The starting design was a nanobody of 120 residues, seated with all three CDRs against the helices and a short loop of its target, a MarR family winged helix-turn-helix transcriptional regulator from Micrococcales. All the structures and outcomes here were computed, and none was measured in the laboratory.

Target sequence: MPAPDVPVQLQLDNQLCFALYRASRAVIRSYGPVLDELGITYVQYLALLVLWQDAPLAVGAVGARLHLETSTLTPLLKRMEESGLVTRTRDPQDERRVLIDLTPQGWAMQDQARGVPEQVYSCFGLAPDEARRLHLTLTELADTLEGVTGAEDRPSAR

Starting nanobody: QVQLVESGGGLVQPGGSLRLSCAASGFTFKYYFMSWVRQAPGEGFEWVSSISAVGKTRDGDSAKGRFTTSRDDAKNTLYLQMSNLQPEDTGVYYCATEAIYGVKSGEISWGQGTQVTVSS

Co-folded model of the target and the binder:
């Protein structure tokens, strides 16, 4: 017997949000083999990308760049310190802040990571133009959704 | 330094076939998206076909049904098998690759090209 009619808008295959969720998980898993050789996780890799550009940074600034809360980021950074990749020191200008800087081992990881993007992106099967359009679309979506929540204290014009 | 060297071009009669090759060096070929592009005399460049690192092909309108793109990563070689060639397929065929380091790809490496001439 055929299943009862399910509205098309409630069928799983018609869910844009599920496609995004599933693809995100698949992308993160695709980093696994490549990053295991470096001994780091995906989120540690993202933190290194930020720190390679802008270290030293306060924990809050790292969080702002990654769109991660301090509660998520603090245990991550403590593990990176235990692995010898970063230092965590009290900010001499503000004792309530912790500054994150790269160790020599953390800087050396940048050279080891040079091949990560090409190895991972090669698995996606996307043409360069498709990848650029996807990146723009996802960035615009995230900015829109975060701008709506981040605009909560903007005064109502009416 | 990236080098791409095309070969296999030549003169053929309409309806004939050719197999083009592109020998690649100076980069890790197996990770790269590869394309065939052609230029007819006095014309702009036309995308012919592409193949991803995972072997997924995409064909331009001129290539559908007649051309097959493949790669041999062990030999660092890209191929274009062309069949049922017509005079409008005449031109210089180039092998090209573009790095996809994140989303700001725009560095395209080209070969010197190989001439394909289809005489009526």
């Amino acid at each position: 017997m055929p299943a009862p009619d399910v509205p098309v808008q409630l069928q799983l295959d018609n869910q844009l949000c599920f496609a995004l969720y599933r693809a995100s998980r698949a992308v993160i898993r695709s980093y696994g083999p490549v990053l295991d050789e470096l001994g780091i996780t995906y989120v540690q890799y993202l933190a290194l990308l930020v720190l390679w550009q802008d270290a030293p940074l306060a924990v809050g600034a790292v969080g702002a760049r990654l769109h991660l809360e301090t509660s998520t980021l603090t245990p991550l950074l403590k593990r990176m310190e235990e692995s010898g990749l970063v230092t965590r020191t009290r900010d001499p200008q503000d004792e309530r802040r912790v500054l994150i800087d790269l160790t020599p081992q953390g800087w050396a990881m940048q050279d080891q990571a040079r091949g990560v993007p090409e190895q991972v992106y090669s698995c996606f099967g996307l043409a360069p133009d498709e990848a650029r359009r996807l990146h723009l679309t996802l960035t615009e979506l995230a900015d829109t959704l975060e701008g709506v929540t981040g605009a909560e204290d903007r005064p109502s014009a009416r | 330094q990236v080098q791409l060297v095309e070969s296999g071009g030549g003169l053929v009669q309409p309806g004939g076939s050719l197999r083009l090759s592109c020998a690649a060096s100076g980069f890790t070929f197996k990770y790269y998206f590869m394309s065939w592009v052609r230029q007819a005399p006095g014309e702009g460049f036309e995308w012919v076909s592409s193949i991803s690192a995972v072997g997924k092909t995409r064909d331009g309108d001129s290539a559908k049904g007649r051309f097959t793109t493949s790669r041999d990563d062990a030999k660092n070689t890209l191929y274009l098998q062309m069949s049922n060639l017509q005079p409008e397929d005449t031109g210089v065929y180039y092998c090209a690759t573009e790095a996809i380091y994140g989303v700001k790809s725009g560095e395209i490496s080209w070969g010197q090209g190989t001439q394909v001439t289809v005489s009526s």

Residues are numbered sequentially along each chain, with no antibody numbering scheme. The nanobody's CDR1 lay across target E118, Q119 and S122 and reached the loop at target L126 and A127. CDR2 met the target from S122 to G125, and its R58 formed a salt bridge with target E130. CDR3 touched target E118, Y121, P128, R132 and H135. Each mutant was made from, and compared with, the best design so far, which we will call the parent. Mutations always refer to the nanobody.

We begin in CDR1 with F33L. The phenylalanine had rested on target L126, A127 and P128. Predicted affinity fell sharply, and the mutant could not be placed on the target with confidence. Leucine is hydrophobic too, so the position probably needed something more specific: a broad, flat ring to lie against the loop and the proline.

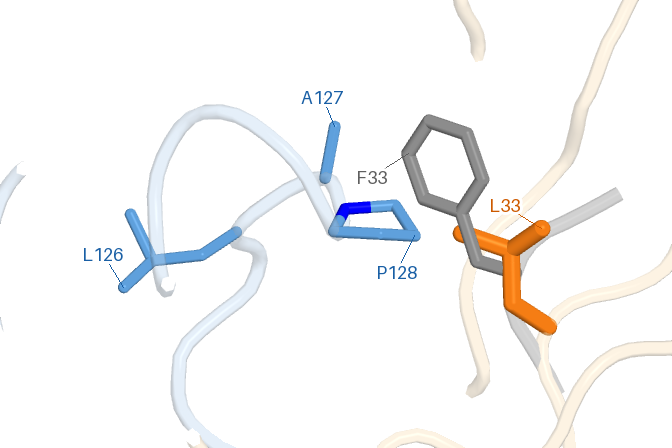
F33L beside target L126, A127 and P128, with the old side chain gray, the new one orange and the target's residues blue. These views use one predicted model apiece and draw its polar contacts as dashes; only those that persist from model to model count as bonds in the text.

Y31W, also in CDR1, enlarged a ring that lay on target E118, Q119 and S122. Predicted binding was essentially unchanged. The tryptophan kept those contacts and reached target G115, while the nanobody's Y32 lost its hydrogen bond to target E118. The gain and the loss may have cancelled, and the starting design remained the parent.

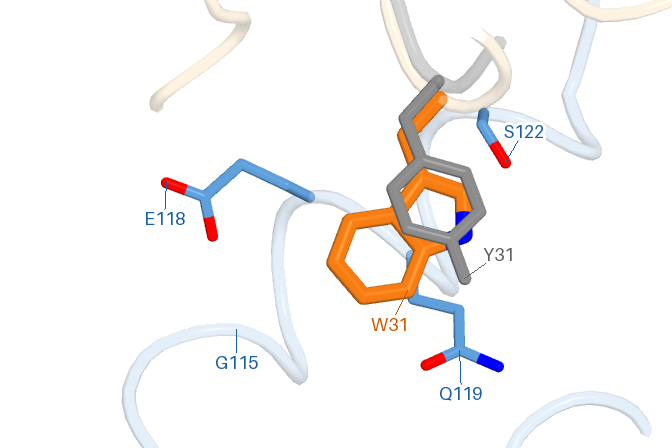
Y31W with target G115, E118, Q119 and S122.

At the edge of CDR1, T28I replaced a threonine that only grazed target E118. Predicted affinity stayed about where it was. The isoleucine made no lasting contact, which suggests this position was too peripheral to matter much, and the mutation was not kept.

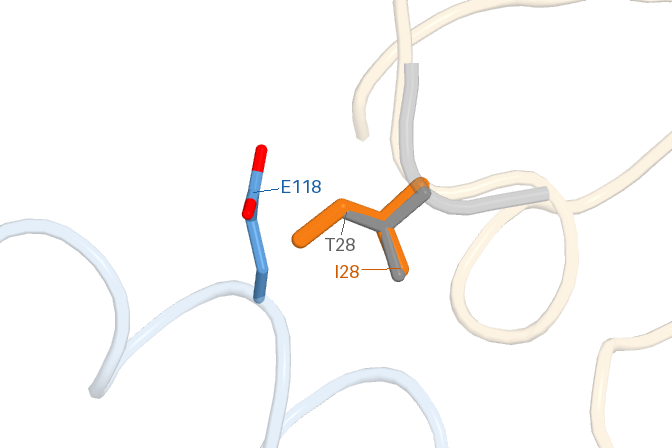
T28I near target E118.

The next mutant combined Y31V with S52D and A53D in CDR2. The tyrosine had covered target E118, Q119 and S122, the serine had touched target G125, and the alanine target S122. This was a far poorer predicted binder, with no reliable placement. It had both lost a ring and brought two carboxylates up to a surface offering them no obvious positive partner. Either could have hurt, and we cannot divide the blame.

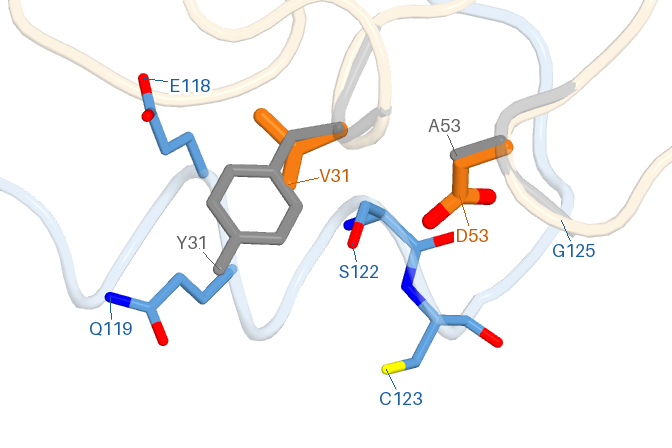
Y31V and A53D laid onto the parent's pose, with target E118, Q119, S122, C123 and G125.

In CDR3, V103Q exchanged a valine that leaned on target H135 for a longer, neutral polar side chain. It made little difference to predicted binding, and the parent stayed. The glutamine found no steady partner, so the valine's contact with the histidine had apparently been worth little.

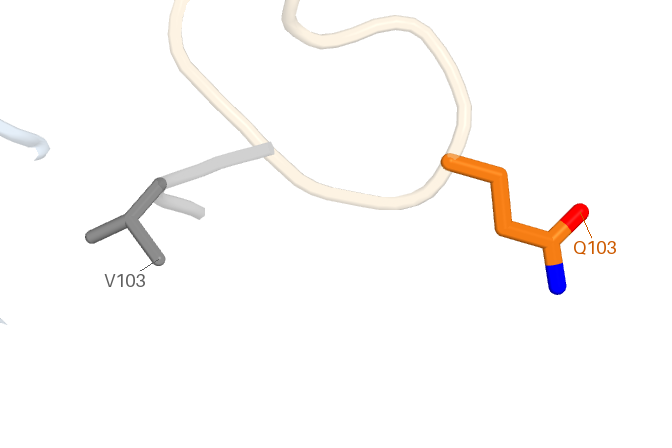
V103Q, with the parent laid onto the mutant's pose and no target residue near enough to draw.

E98L removed the charge from a CDR3 residue that sat against target P128 and formed a salt bridge with target R132. Predicted binding was greatly reduced, and no dependable pose emerged. Leucine could in principle still cover a proline, but it cannot pair with an arginine, so the missing salt bridge is the likely cause.

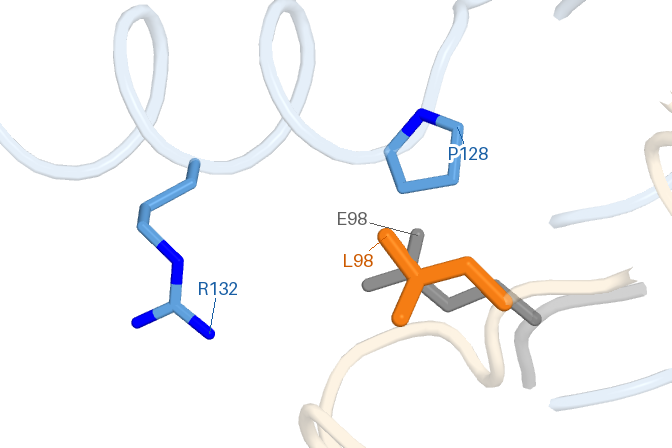
E98L with target P128 and R132.

Back in CDR2, A53Y put a large ring where a methyl group had met target S122. The mutant was a much poorer predicted binder and had no convincing position on the target. The alanine probably sat so close to the helix that a tyrosine had nowhere to go.

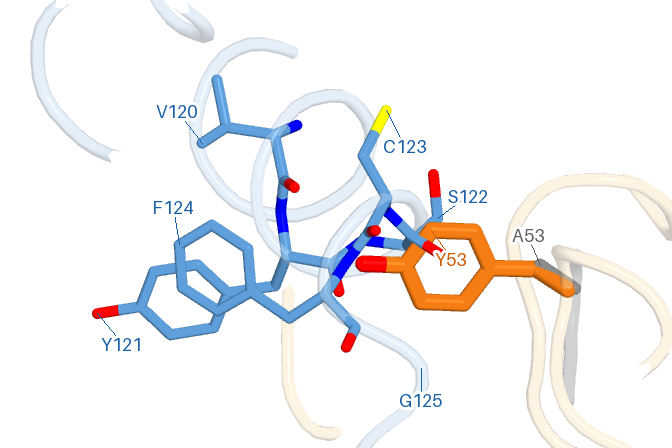
A53Y laid onto the parent's pose, with target residues V120 through G125.

F33R then replaced the ring on target L126, A127 and P128 with a long, charged side chain. Predicted affinity dropped steeply, leaving the pose uncertain. A charge is costly to bury against such a nonpolar patch, and together with the leucine result, this pointed to a preference for an aromatic ring.

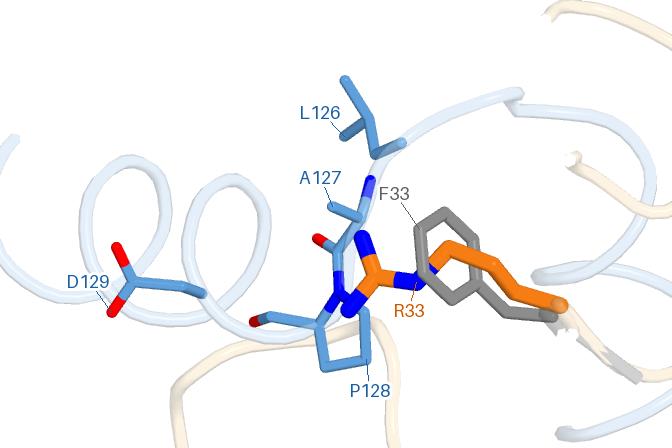
F33R laid onto the parent's pose, with target L126, A127, P128 and D129.

Y31W came up again, now with A99S and V103E in CDR3. In the parent, Y31 lay on target E118, Q119 and S122, A99 had no steady contact, and V103 touched target H135. Predicted affinity rose, and this mutant became the parent. The new E103 formed a salt bridge with target R114. S99 and the backbones of nanobody I100 and Y101 hydrogen-bonded to target E118, and Y101 also settled against target Y121. As before, W31 reached target G115 and Y32 lost its hydrogen bond. Since Y31W alone had been neutral, the CDR3 mutations probably contributed, though neither was tested by itself.

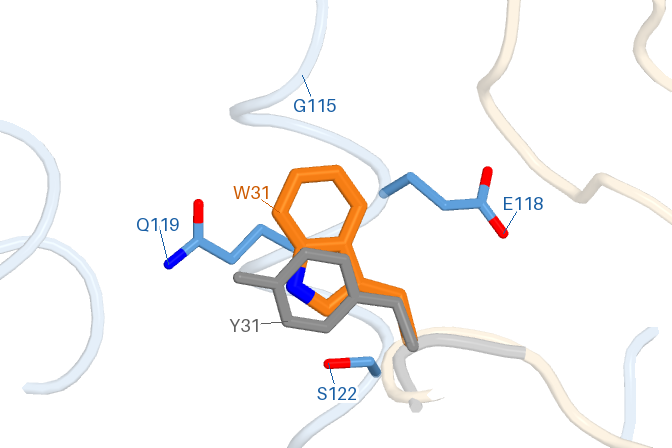
Y31W in the triple mutant, with target G115, E118, Q119 and S122.

On this new parent, I100E altered a CDR3 residue whose side chain rested on target P128 and whose backbone bonded to target E118. Predicted binding was heavily reduced, and the complex could no longer be modelled with confidence. The likely problem was a carboxylate forced into a largely nonpolar spot, not far from the target's own negative charge at E118.

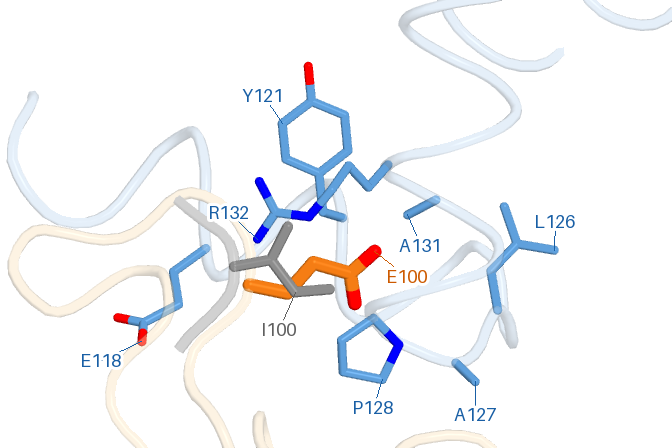
I100E among target E118, Y121, L126, A127, P128, A131 and R132.

W31Y restored the original tyrosine in place of the tryptophan that spanned target G115, E118, Q119 and S122. The result was a better predicted binder and the new parent, with S99 and E103 retained. Y31 lay on target Q119 and S122 and hydrogen-bonded to the glutamine, and the nanobody's Y32 regained its bond to target E118. Meanwhile the CDR3 hydrogen bonds to that glutamate disappeared, so they were evidently dispensable. Tyrosine may have suited this polar surface better, although the contacts do not fully explain why the two rings had tied earlier.

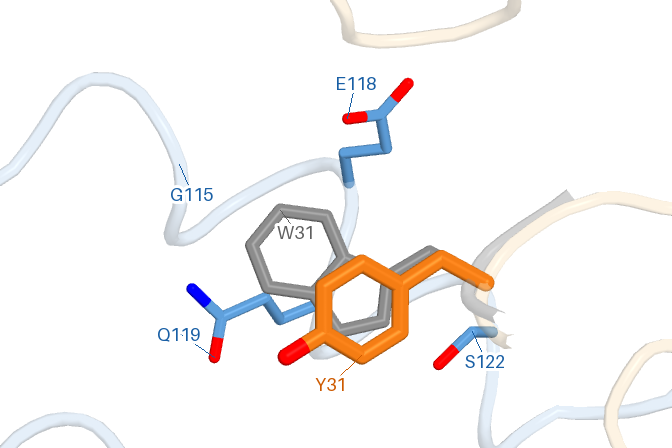
W31Y with target G115, E118, Q119 and S122.

Three conservative mutations followed together: F33Y, I100V and Y101F. In the parent, F33 covered target L126, A127 and P128, I100 touched target Y121, P128 and R132, and Y101 lay on target P117 and Y121. Predicted affinity fell. Y33 kept the same partners, V100 no longer reached target R132, and F101 and Y31 picked up target E118. Elsewhere, the nanobody lost the hydrogen bonds from Y31 to target Q119 and from R58 to the backbone of target G125, along with the salt bridge from E103 to target R114. Small changes in shape may have shifted the whole fit, but no single mutation can be blamed.

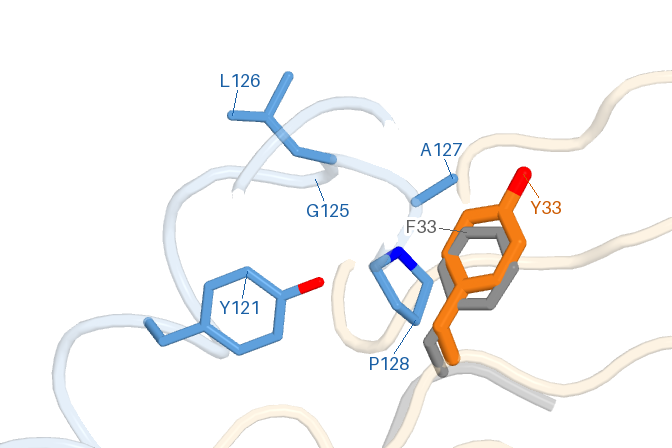
F33Y with target Y121, G125, L126, A127 and P128.

Y32R changed the CDR1 tyrosine that touched target E118 and donated a hydrogen bond to it. Predicted binding was improved, and the arginine was carried forward. It formed a salt bridge with target E118, and the neighboring Y31 returned to rest on the same glutamate. Here a single mutation was responsible, most likely because an opposite charge complemented the carboxylate better than a neutral hydroxyl had.

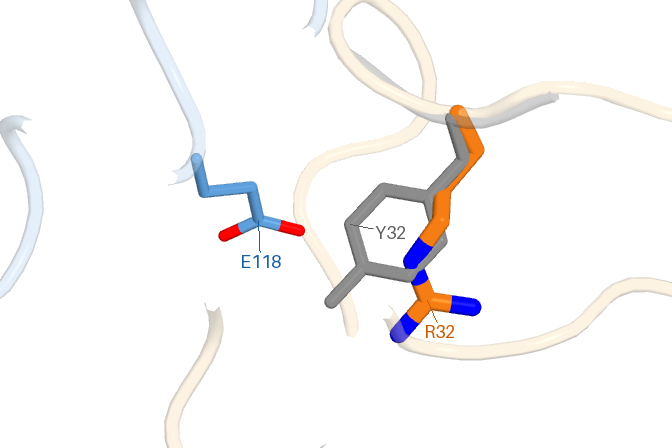
Y32R with target E118.

Another mutant brought together F33Y, I100L and E103V. These replaced the ring on target L126, A127 and P128, the isoleucine on target Y121, P128 and R132, and the glutamate paired with target R114. It was a poorer predicted binder than its parent. Y33 again held its contacts, but L100 touched target Y121 and A131, leaving the proline and arginine behind. V103 went back to target H135, giving up the salt bridge. Either loss could explain the decline, and a cost from the added hydroxyl on Y33 cannot be excluded.

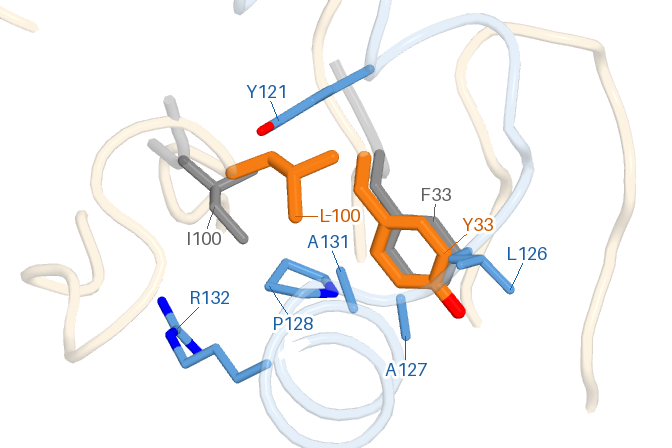
I100L and F33Y with target Y121, L126, A127, P128, A131 and R132.

With Y31D, a short acidic residue took the place of the ring over target E118, Q119 and S122. Predicted affinity fell a long way. The aspartate touched only target S122, and a renewed hydrogen bond from nanobody S99 to target E118 did not compensate. The mutant had presumably paid both for uncovering the helix and for placing a negative charge near the glutamate.

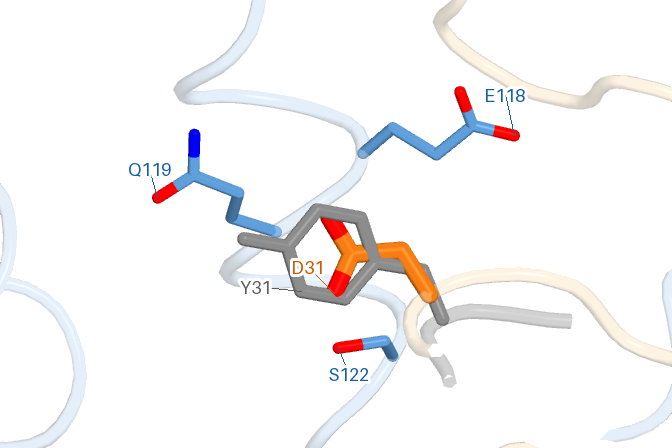
Y31D with target E118, Q119 and S122.

S52A, Y101W and S105P were then made together. S52 had touched target G125, Y101 had lain on target P117 and Y121, and S105, in CDR3, had no steady contact. Predicted binding was sharply reduced. A52 still met the glycine and P105 stayed off the target, while W101 traded the tyrosine's partners for target E118. The larger ring may not have fitted, or the proline may have reshaped CDR3; this mutant cannot separate those effects from the loss of the S52 hydroxyl.

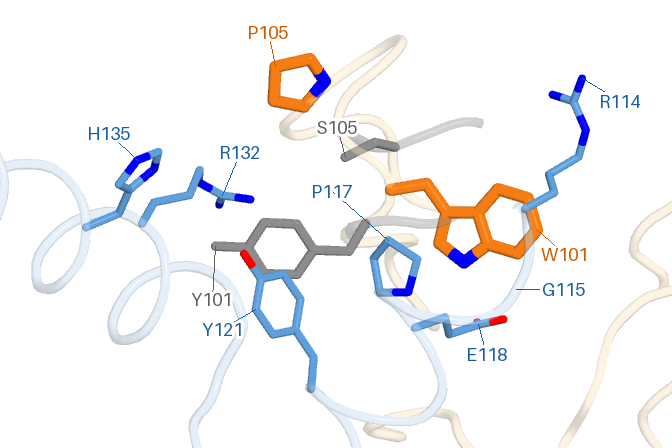
Y101W and S105P with target R114, G115, P117, E118, Y121, R132 and H135.

S52E lengthened and charged the CDR2 serine beside target G125. Predicted affinity went down. The glutamate still touched the glycine, so the contacts alone do not explain the result. It may have been costly to hold a carboxylate against the loop without a positive partner.

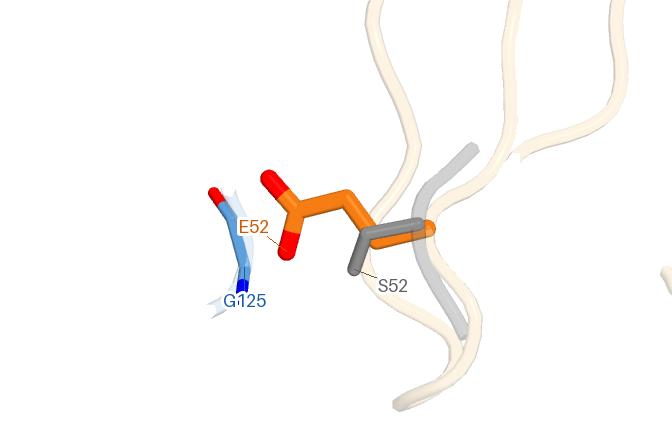
S52E with target G125.

The best design overall was therefore the Y32R mutant, which differed from the start by Y32R, A99S and V103E. It was a far better predicted binder than the starting nanobody, and its interface was modelled with confidence.

Final nanobody: QVQLVESGGGLVQPGGSLRLSCAASGFTFKYRFMSWVRQAPGEGFEWVSSISAVGKTRDGDSAKGRFTTSRDDAKNTLYLQMSNLQPEDTGVYYCATESIYGEKSGEISWGQGTQVTVSS

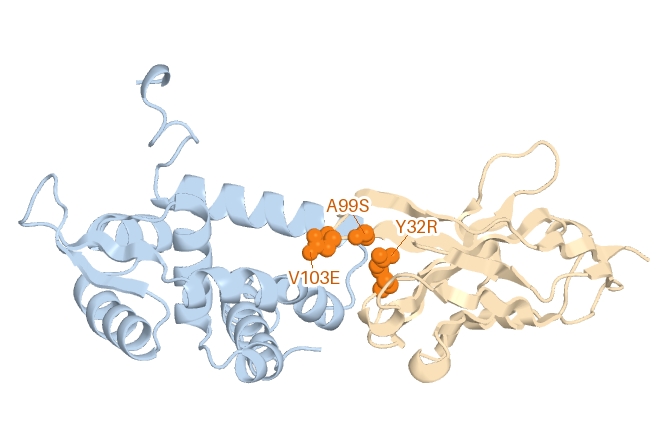
The final complex, with the target pale blue, the nanobody pale orange and the side chains that differ from the start as orange spheres.

So what did this target want from a binder? The predictions favored a nonpolar center, with nanobody F33 and I100 on the surface around target P128. Around it they favored tyrosine at nanobody position 31, over target E118, Q119 and S122, and matched charges, with nanobody R32 facing target E118 and nanobody E98 facing target R132, even though E98 also lay near the like charge of target D129. The salt bridge from nanobody E103 to target R114 and the serine at position 99 came with an improvement, but their separate contributions were never established. Nanobody Y101, on target P117 and Y121, was changed only in combinations, all of which fared worse, and the pairing of nanobody R58 with target E130 was never tested directly.

In CDR2, the predictions favored keeping nanobody positions 52 and 53 small and uncharged where they met target G125 and S122. They argued against losing the ring at position 33, removing the charge at 98, adding bulk at 53, or placing an acid at 31, 52 or 100. Charge suited this site in the models where an opposite charge was there to meet it.